User: A loop tyrosine of the target, a DUF4325 domain-containing protein, lies against the third helix of a 76-residue minibinder.

The target is: MVEINICDDFTDTPGARTYDDGEFSGQEFYDKILLPKYEEALKKKVKLQIDLDGTYGYASSFLNEAFSRLGNKYKPNEVWDNLILISNEVPKYIDKIKEYIYEKRK

The starting binder is: MNFDAEQAIRLLELFAERRGEFDPEVQRMLASTLRKHREVEELGIGDPDKVEMEMNKLLKIIHERHPEVFEEVLRQ

Co-folded model of the target and the binder:
Amino acid sequence: MVEINICDDFTDTPGARTYDDGEFSGQEFYDKILLPKYEEALKKKVKLQIDLDGTYGYASSFLNEAFSRLGNKYKPNEVWDNLILISNEVPKYIDKIKEYIYEKRK
Amino acid sequence: MNFDAEQAIRLLELFAERRGEFDPEVQRMLASTLRKHREVEELGIGDPDKVEMEMNKLLKIIHERHPEVFEEVLRQ
């Protein structure tokens, strides 16, 4: 029920890690889209579906910044259990996102 | 249309083999981006995040300006 399509809802050309690195960063995605939608899904007691297909790719730093922030704010096991990831074009992004969710932040 | 970093570099290398089919700006961007990727990969010089972003942007530019070539390479 709660969904994110990154291409449609954010950008087809994801940027780098933070606001200081430019437009459409992983930090911007986290702040404006990912966190609000995740919290909406929690409130509604449904999983959050995220569709990664349709963009021109994701820098590792983009995915790392967004998903490690989420995994740090809410326990990683809970985050992983509450996400449904769609990445048919690049299935490997699912594994990378899981890794980043479990990555400790300083 | 998504590509991880390994797929992106493979596509850009294939485009570089056909560089004469592209406008001069794309030719220069192909040479520059591939050089930066090799510097990061082989020498640890440069910013890997910035190179990854440049590769993705270049793929978009090639797709927009040369869609037929892009689709031909993609089918390989």

What surrounds that tyrosine?

Advisor: Target Y56 touches binder N56, K60 and H63, while the binder's N-terminal loop runs beside target G54 and T55 toward E89, K92 and Y93. Every structure and binding effect here is computed, not measured. Each mutant is compared with the template, the best design so far.

User: Binder N2 hydrogen-bonds with target L52, T55, G57 and E89. Does N2M compromise binding relative to the template?

Advisor: No, it is predicted to roughly match the template, which stays. Methionine packs against target L52, G57, Y58, E89, V90 and Y93, but most of those hydrogen bonds go, as does binder M1's bond to target T55. The gains and losses may cancel.

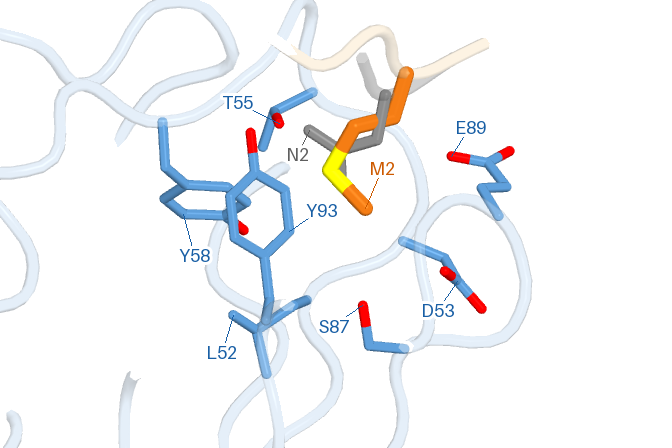
N2M, with the old side chain gray, the new one orange and target residues, including L52, Y58 and Y93, blue. Only one of the repeated predictions is pictured each time, with dashes for its possible hydrogen bonds; only those that persist from model to model count as bonds in the text.

User: Binder D4 forms a salt bridge with target K92. Estimate whether N2M+D4S improves, impairs or maintains binding.

Advisor: It likely impairs binding, and no reliable pose is predicted. Since N2M alone is neutral, suspicion falls on D4S.

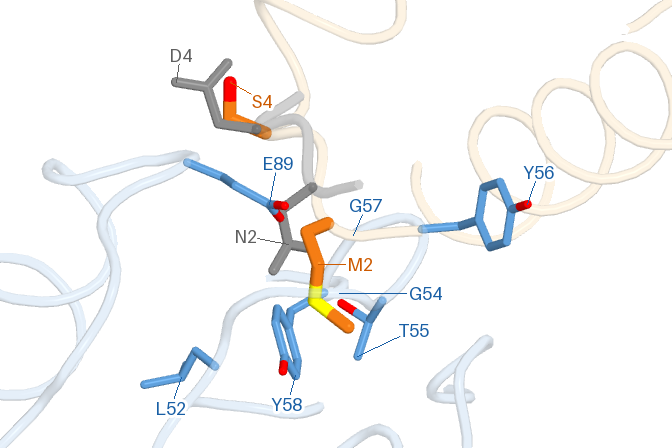
N2M+D4S laid onto the template's pose, near target T55, Y58 and E89.

User: Binder E52 rests against target A59. Does E52I sacrifice binding strength?

Advisor: No, predicted strength is preserved, and the template stays. Isoleucine still meets target A59, suggesting that this contact needs no charge.

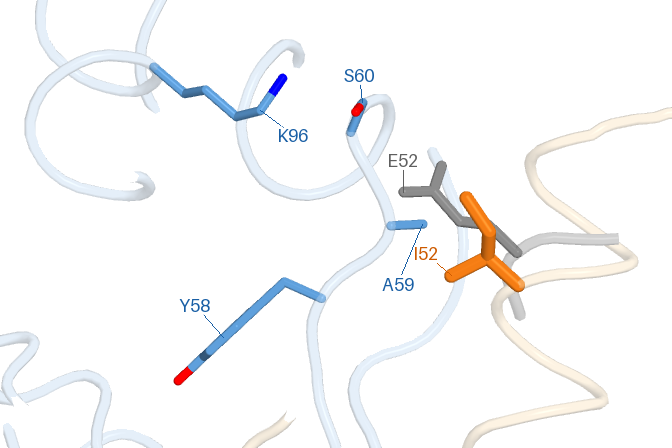
E52I beside target Y58, A59 and S60.

User: Does D4S alone, replacing the partner of target K92, compromise binding?

Advisor: Yes, it compromises predicted binding and leaves the binder's placement uncertain. This template seems to depend on the charge pair, which neutral serine cannot supply.

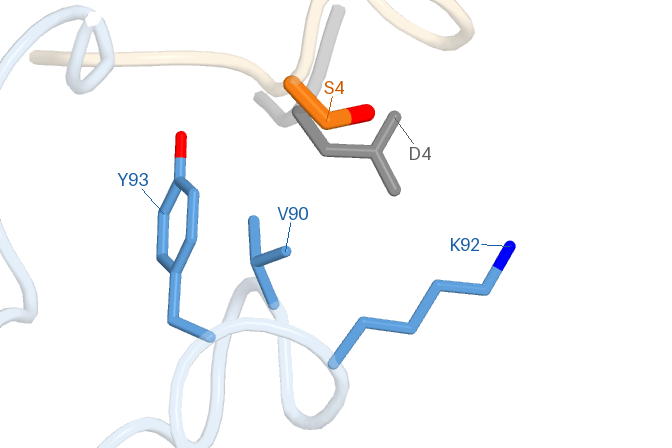
D4S laid onto the template's pose, near target V90, K92 and Y93.

User: Binder Q7, in the first helix, grazes target V90, and binder N56 lies against target Y56 and G57. What is your estimate for Q7K+N56D?

Advisor: It likely impairs binding, with no dependable pose predicted. Burying a carboxylate against the target's loop could be costly, but either change may be responsible.

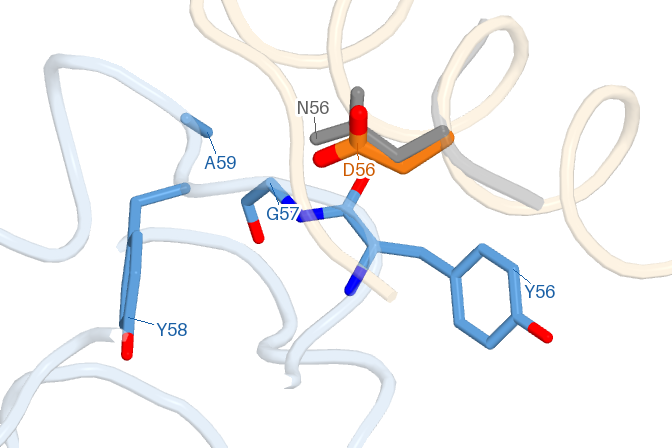
N56D laid onto the template's pose, near target Y56, G57 and Y58.

User: N2P+D4S replaces the binder's hydrogen-bonding N2 along with the aspartate that pairs with target K92. Does it sacrifice strength?

Advisor: Yes, predicted strength is sacrificed, and the binder has no clear placement. Proline lacks both asparagine's amide and a backbone NH, but D4S alone is already harmful, so proline's share is unknown.

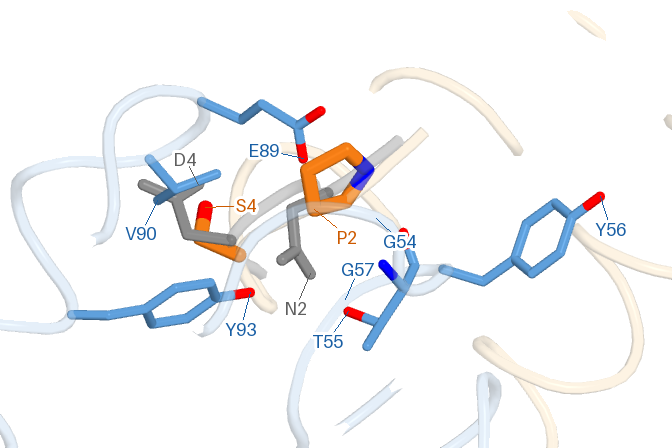
N2P+D4S near target T55, G57, E89 and Y93.

User: Binder M1 makes backbone hydrogen bonds with target G54 and T55. Does M1P+N56F, which also replaces the asparagine beside target Y56 and G57, compromise binding?

Advisor: No, it is a large predicted improvement, and this becomes the template. Binder F56 packs against target Y56, G57 and now Y58, while the proline makes only glancing contact. Binder N2 gains packing with target V90, F3 with target Y56, and D49 a salt bridge with target R17, though binder E52 leaves target A59. An aromatic ring plausibly suits this tyrosine-rich loop, and proline may stiffen the terminus, but their contributions are not separated.

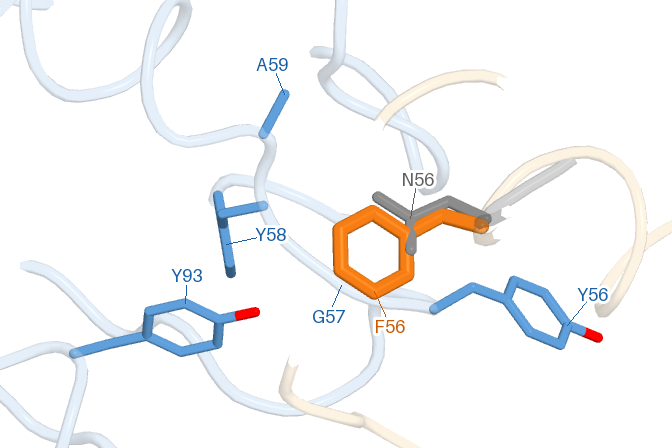
N56F beside target Y56, G57 and Y58.

User: Binder P1 brushes target G54, T55, Y56 and E89. Binder K60 forms a salt bridge with target D12 and lies along T13 and Y56. Estimate the effect of P1A+K60G.

Advisor: It is expected to impair binding. Alanine keeps proline's light contacts, but glycine retains only a faint touch on target Y56. The bridges to target D12 and R17 go, as does binder K57's contact with target T13. Losing the lysine and putting flexible glycine in a helix are plausible causes, although P1A may contribute.

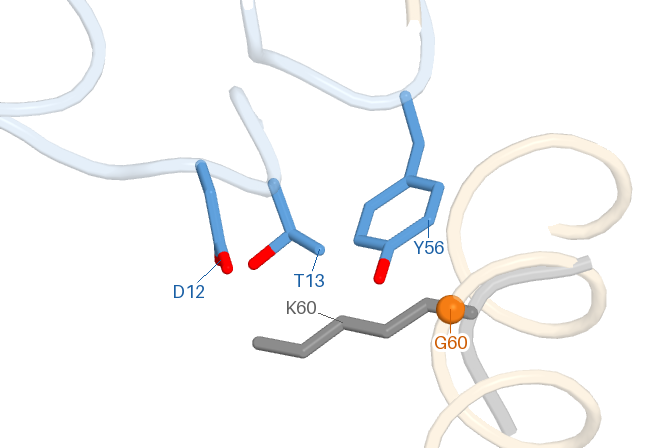
K60G beside target D12, T13 and Y56.

User: Does P1Y, changing only that lightly touching proline, sacrifice strength?

Advisor: Yes, predicted strength falls. Tyrosine restores a backbone hydrogen bond with target T55, but its ring finds no firm packing. The contacts do not explain the loss; perhaps proline's rigidity or compactness matters.

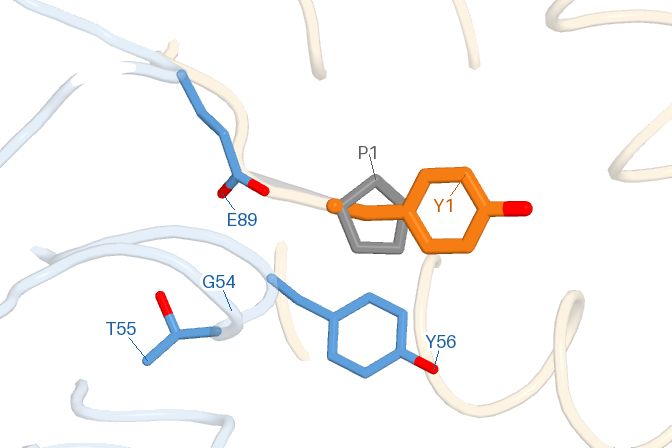
P1Y near target G54, T55, Y56 and E89.

User: Binder M53, in the third helix, sits against target G15. Does P1W+M53E, replacing it and the terminal proline, compromise binding?

Advisor: Yes, it severely compromises predicted binding. Tryptophan meets target Y56 and makes a backbone bond with T55, and glutamate still reaches target G15, so the contacts offer no clear cause. A charge with no partner may be costly beside that glycine, and a large ring at the terminus may hurt as it seems to in P1Y.

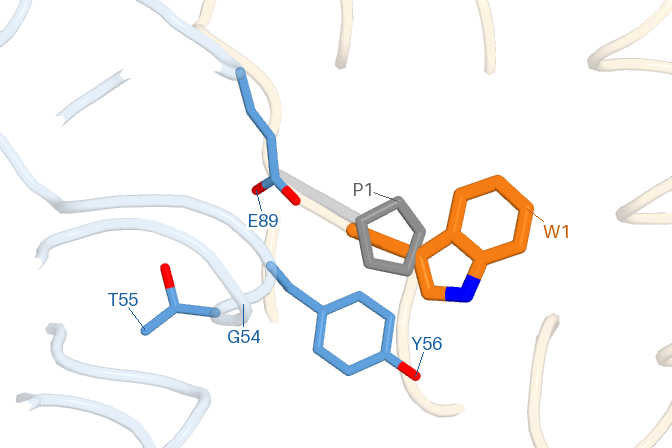
P1W near target G54, T55, Y56 and E89.

User: In this template, binder E52 hydrogen-bonds with target S60, including its backbone, while binder K60 touches target D12, T13 and Y56. Does E52L+K60W improve, impair or maintain binding?

Advisor: It likely impairs binding greatly, and the predicted arrangement is unreliable. Leucine cannot make glutamate's side-chain hydrogen bonds, and tryptophan cannot form the salt bridge with target D12. Either loss could matter.

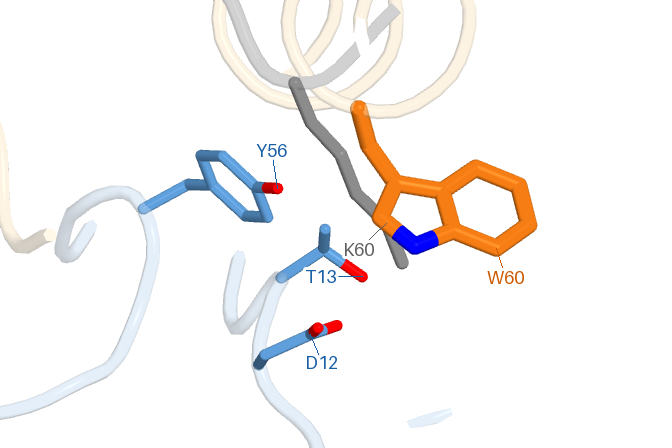
K60W beside target D12, T13 and Y56.

User: Does M53A, shortening the side chain against target G15, sacrifice strength?

Advisor: No, predicted strength improves, and M53A joins the template. Alanine still contacts target G15, and binder E52 returns to target A59. A small side chain may let the helix settle more comfortably against the target's loop.

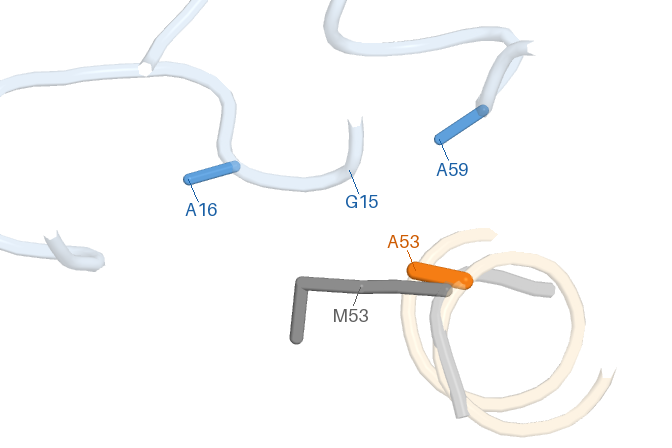
M53A beside target G15, A16 and A59.

User: Binder N2 still hydrogen-bonds with target L52, T55, G57 and E89, and also touches V90. Does N2M compromise binding relative to this template?

Advisor: No, this time it is a predicted improvement and is carried forward. Methionine nestles among target L52, D53, T55, Y58, E89, V90 and Y93, and binder F3 gains a backbone hydrogen bond with target Y56. A flexible, nonpolar chain seems to suit this largely hydrophobic pocket. The same change is neutral in the starting design, so its benefit apparently depends on the changes adopted since.

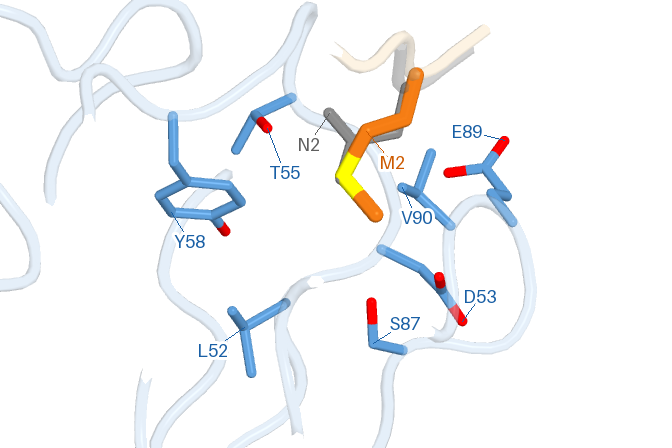
N2M among target L52, D53, T55, Y58, E89 and V90.

User: Estimate whether M2W, replacing the methionine in that pocket, improves, impairs or maintains binding.

Advisor: It is predicted to impair binding. Tryptophan lies against target Y56 instead, with backbone bonds to T55 and E89, while binder P1 takes up contacts with target L52, G57 and Y58. The ring is probably too large for the pocket, forcing the terminus to rearrange.

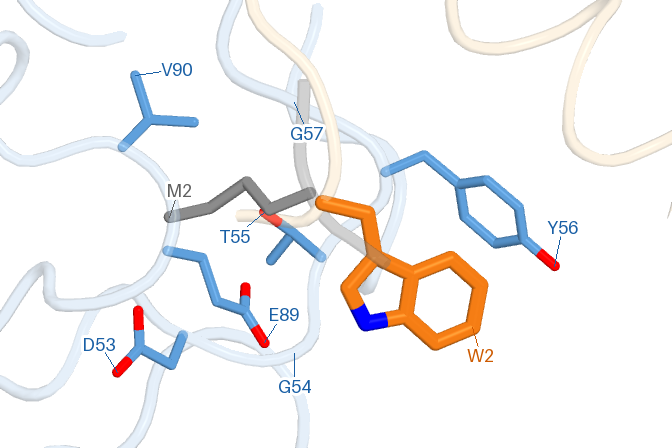
M2W near target T55, Y56 and E89.

User: Binder D4 still pairs with target K92. Does D4S sacrifice strength now?

Advisor: No, predicted strength is preserved, and the template keeps D4. Serine loses the bridge and only skims target V90 and Y93. The starting design does not tolerate this, so improved contacts elsewhere may have made the bridge dispensable.

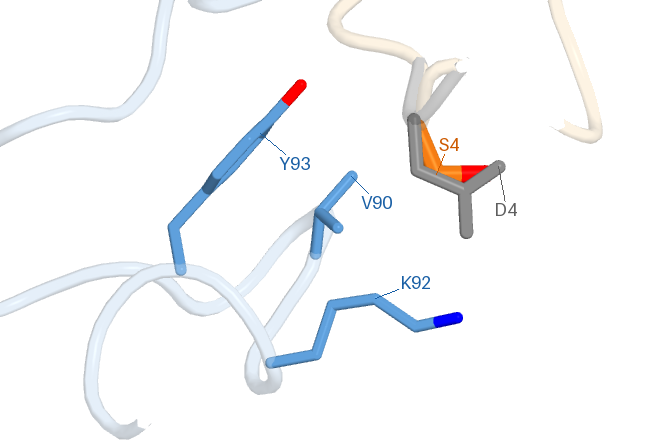
D4S near target V90, K92 and Y93.

User: Binder L59, in the third helix, just reaches target Y56. Does L59Y compromise binding?

Advisor: Yes, it compromises predicted binding. The new ring makes no more than a slight contact with target Y56, and binder M2 gains a backbone bond to target E89. The added bulk brings no extra packing, but the contacts leave the decline unexplained.

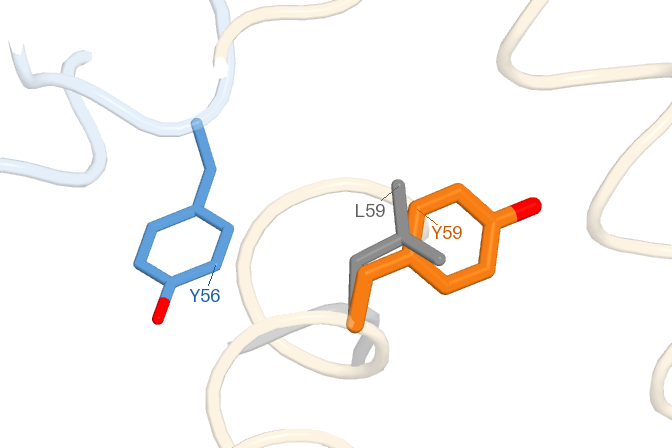
L59Y beside target Y56.

User: What is your estimate for K60L, changing only the lysine against target D12, T13 and Y56?

Advisor: It is expected to impair binding greatly, with no trustworthy pose. Leucine favors helices and offers nonpolar surface, so what is missing is probably lysine's reach and its charge opposite target D12. That also fits the mutants carrying glycine or tryptophan here.

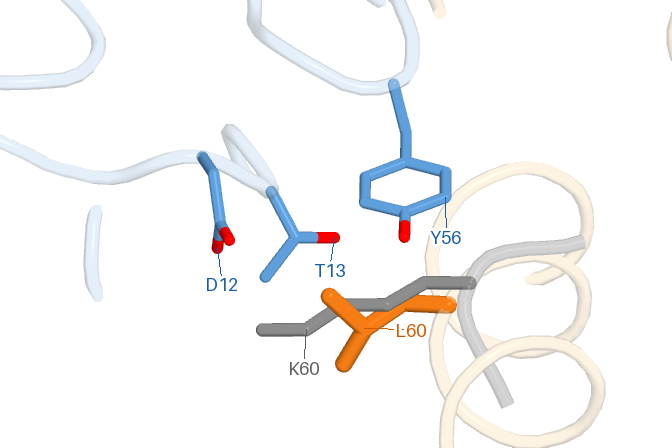
K60L beside target D12, T13 and Y56.

User: Binder M2 fills the pocket by target L52 and Y58, and binder E52 touches target A59 and hydrogen-bonds with S60. Does M2I+E52D sacrifice strength?

Advisor: Yes, a great deal of predicted strength is sacrificed. Isoleucine keeps target Y58, E89, V90 and Y93 and adds backbone bonds to T55 and E89, but loses L52 and D53. Aspartate makes no lasting contact. Binder F3's backbone bond to target Y56 and D49's bridge to target R17 also go. Both replacements may lack the necessary reach, though the blame cannot be divided.

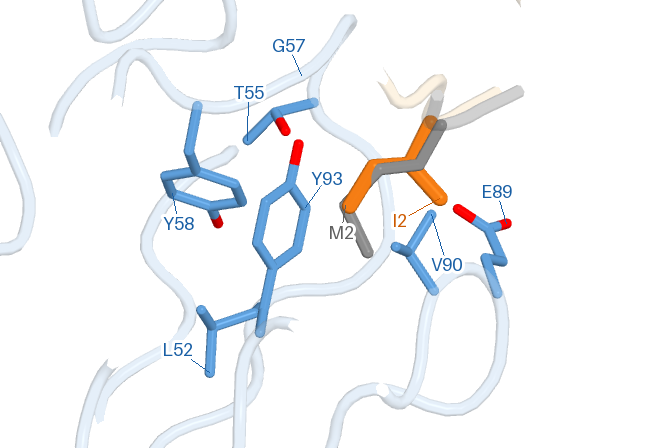
M2I near target L52, Y58, V90 and Y93.

User: Which design is best overall?

Advisor: The one carrying M1P+N2M+M53A+N56F. It is predicted to bind far better than the starting design, with a confidently modelled interface.

Its sequence is: PMFDAEQAIRLLELFAERRGEFDPEVQRMLASTLRKHREVEELGIGDPDKVEAEMFKLLKIIHERHPEVFEEVLRQ

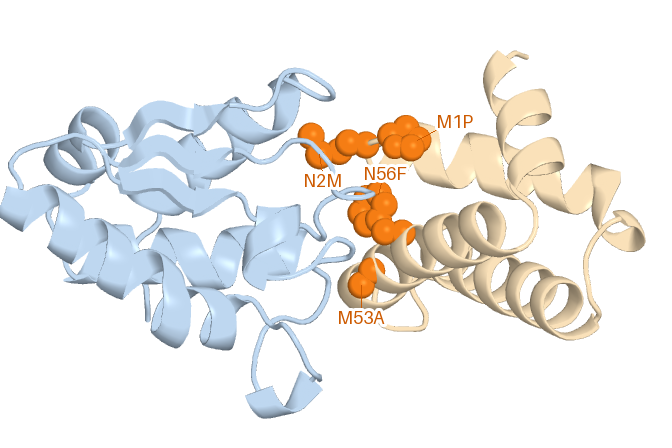
The final complex, with the target pale blue, the binder pale orange and the side chains that differ from the start as orange spheres.

User: What does this target want from a binder?

Advisor: The predictions favor two contact regions. In the binder's N-terminal loop, they favor proline over an aromatic residue at position 1, flexible methionine at 2 for the pocket around target L52, Y58 and Y93, and F3 against target Y56. Binder D4's bridge to target K92 seems to matter less once other contacts improve.

On the binder's third helix, they favor small alanine at 53 against target G15, lysine at 60 opposite target D12, and phenylalanine at 56 against target Y56, G57 and Y58, though that ring is only introduced together with M1P. Binder E52 reaches target A59 and S60, and isoleucine is tolerated there in the starting design. Binder D49, K50, K57 and H63 meet target R17, D21, T13 and Y56 respectively, but their importance is untested.

The predictions argue against removing binder K60 and against large rings at binder positions 1, 2 and 59. Acids at binder 53 or 56 and a shortened acid at 52 also look unfavorable, though that evidence comes only from paired changes.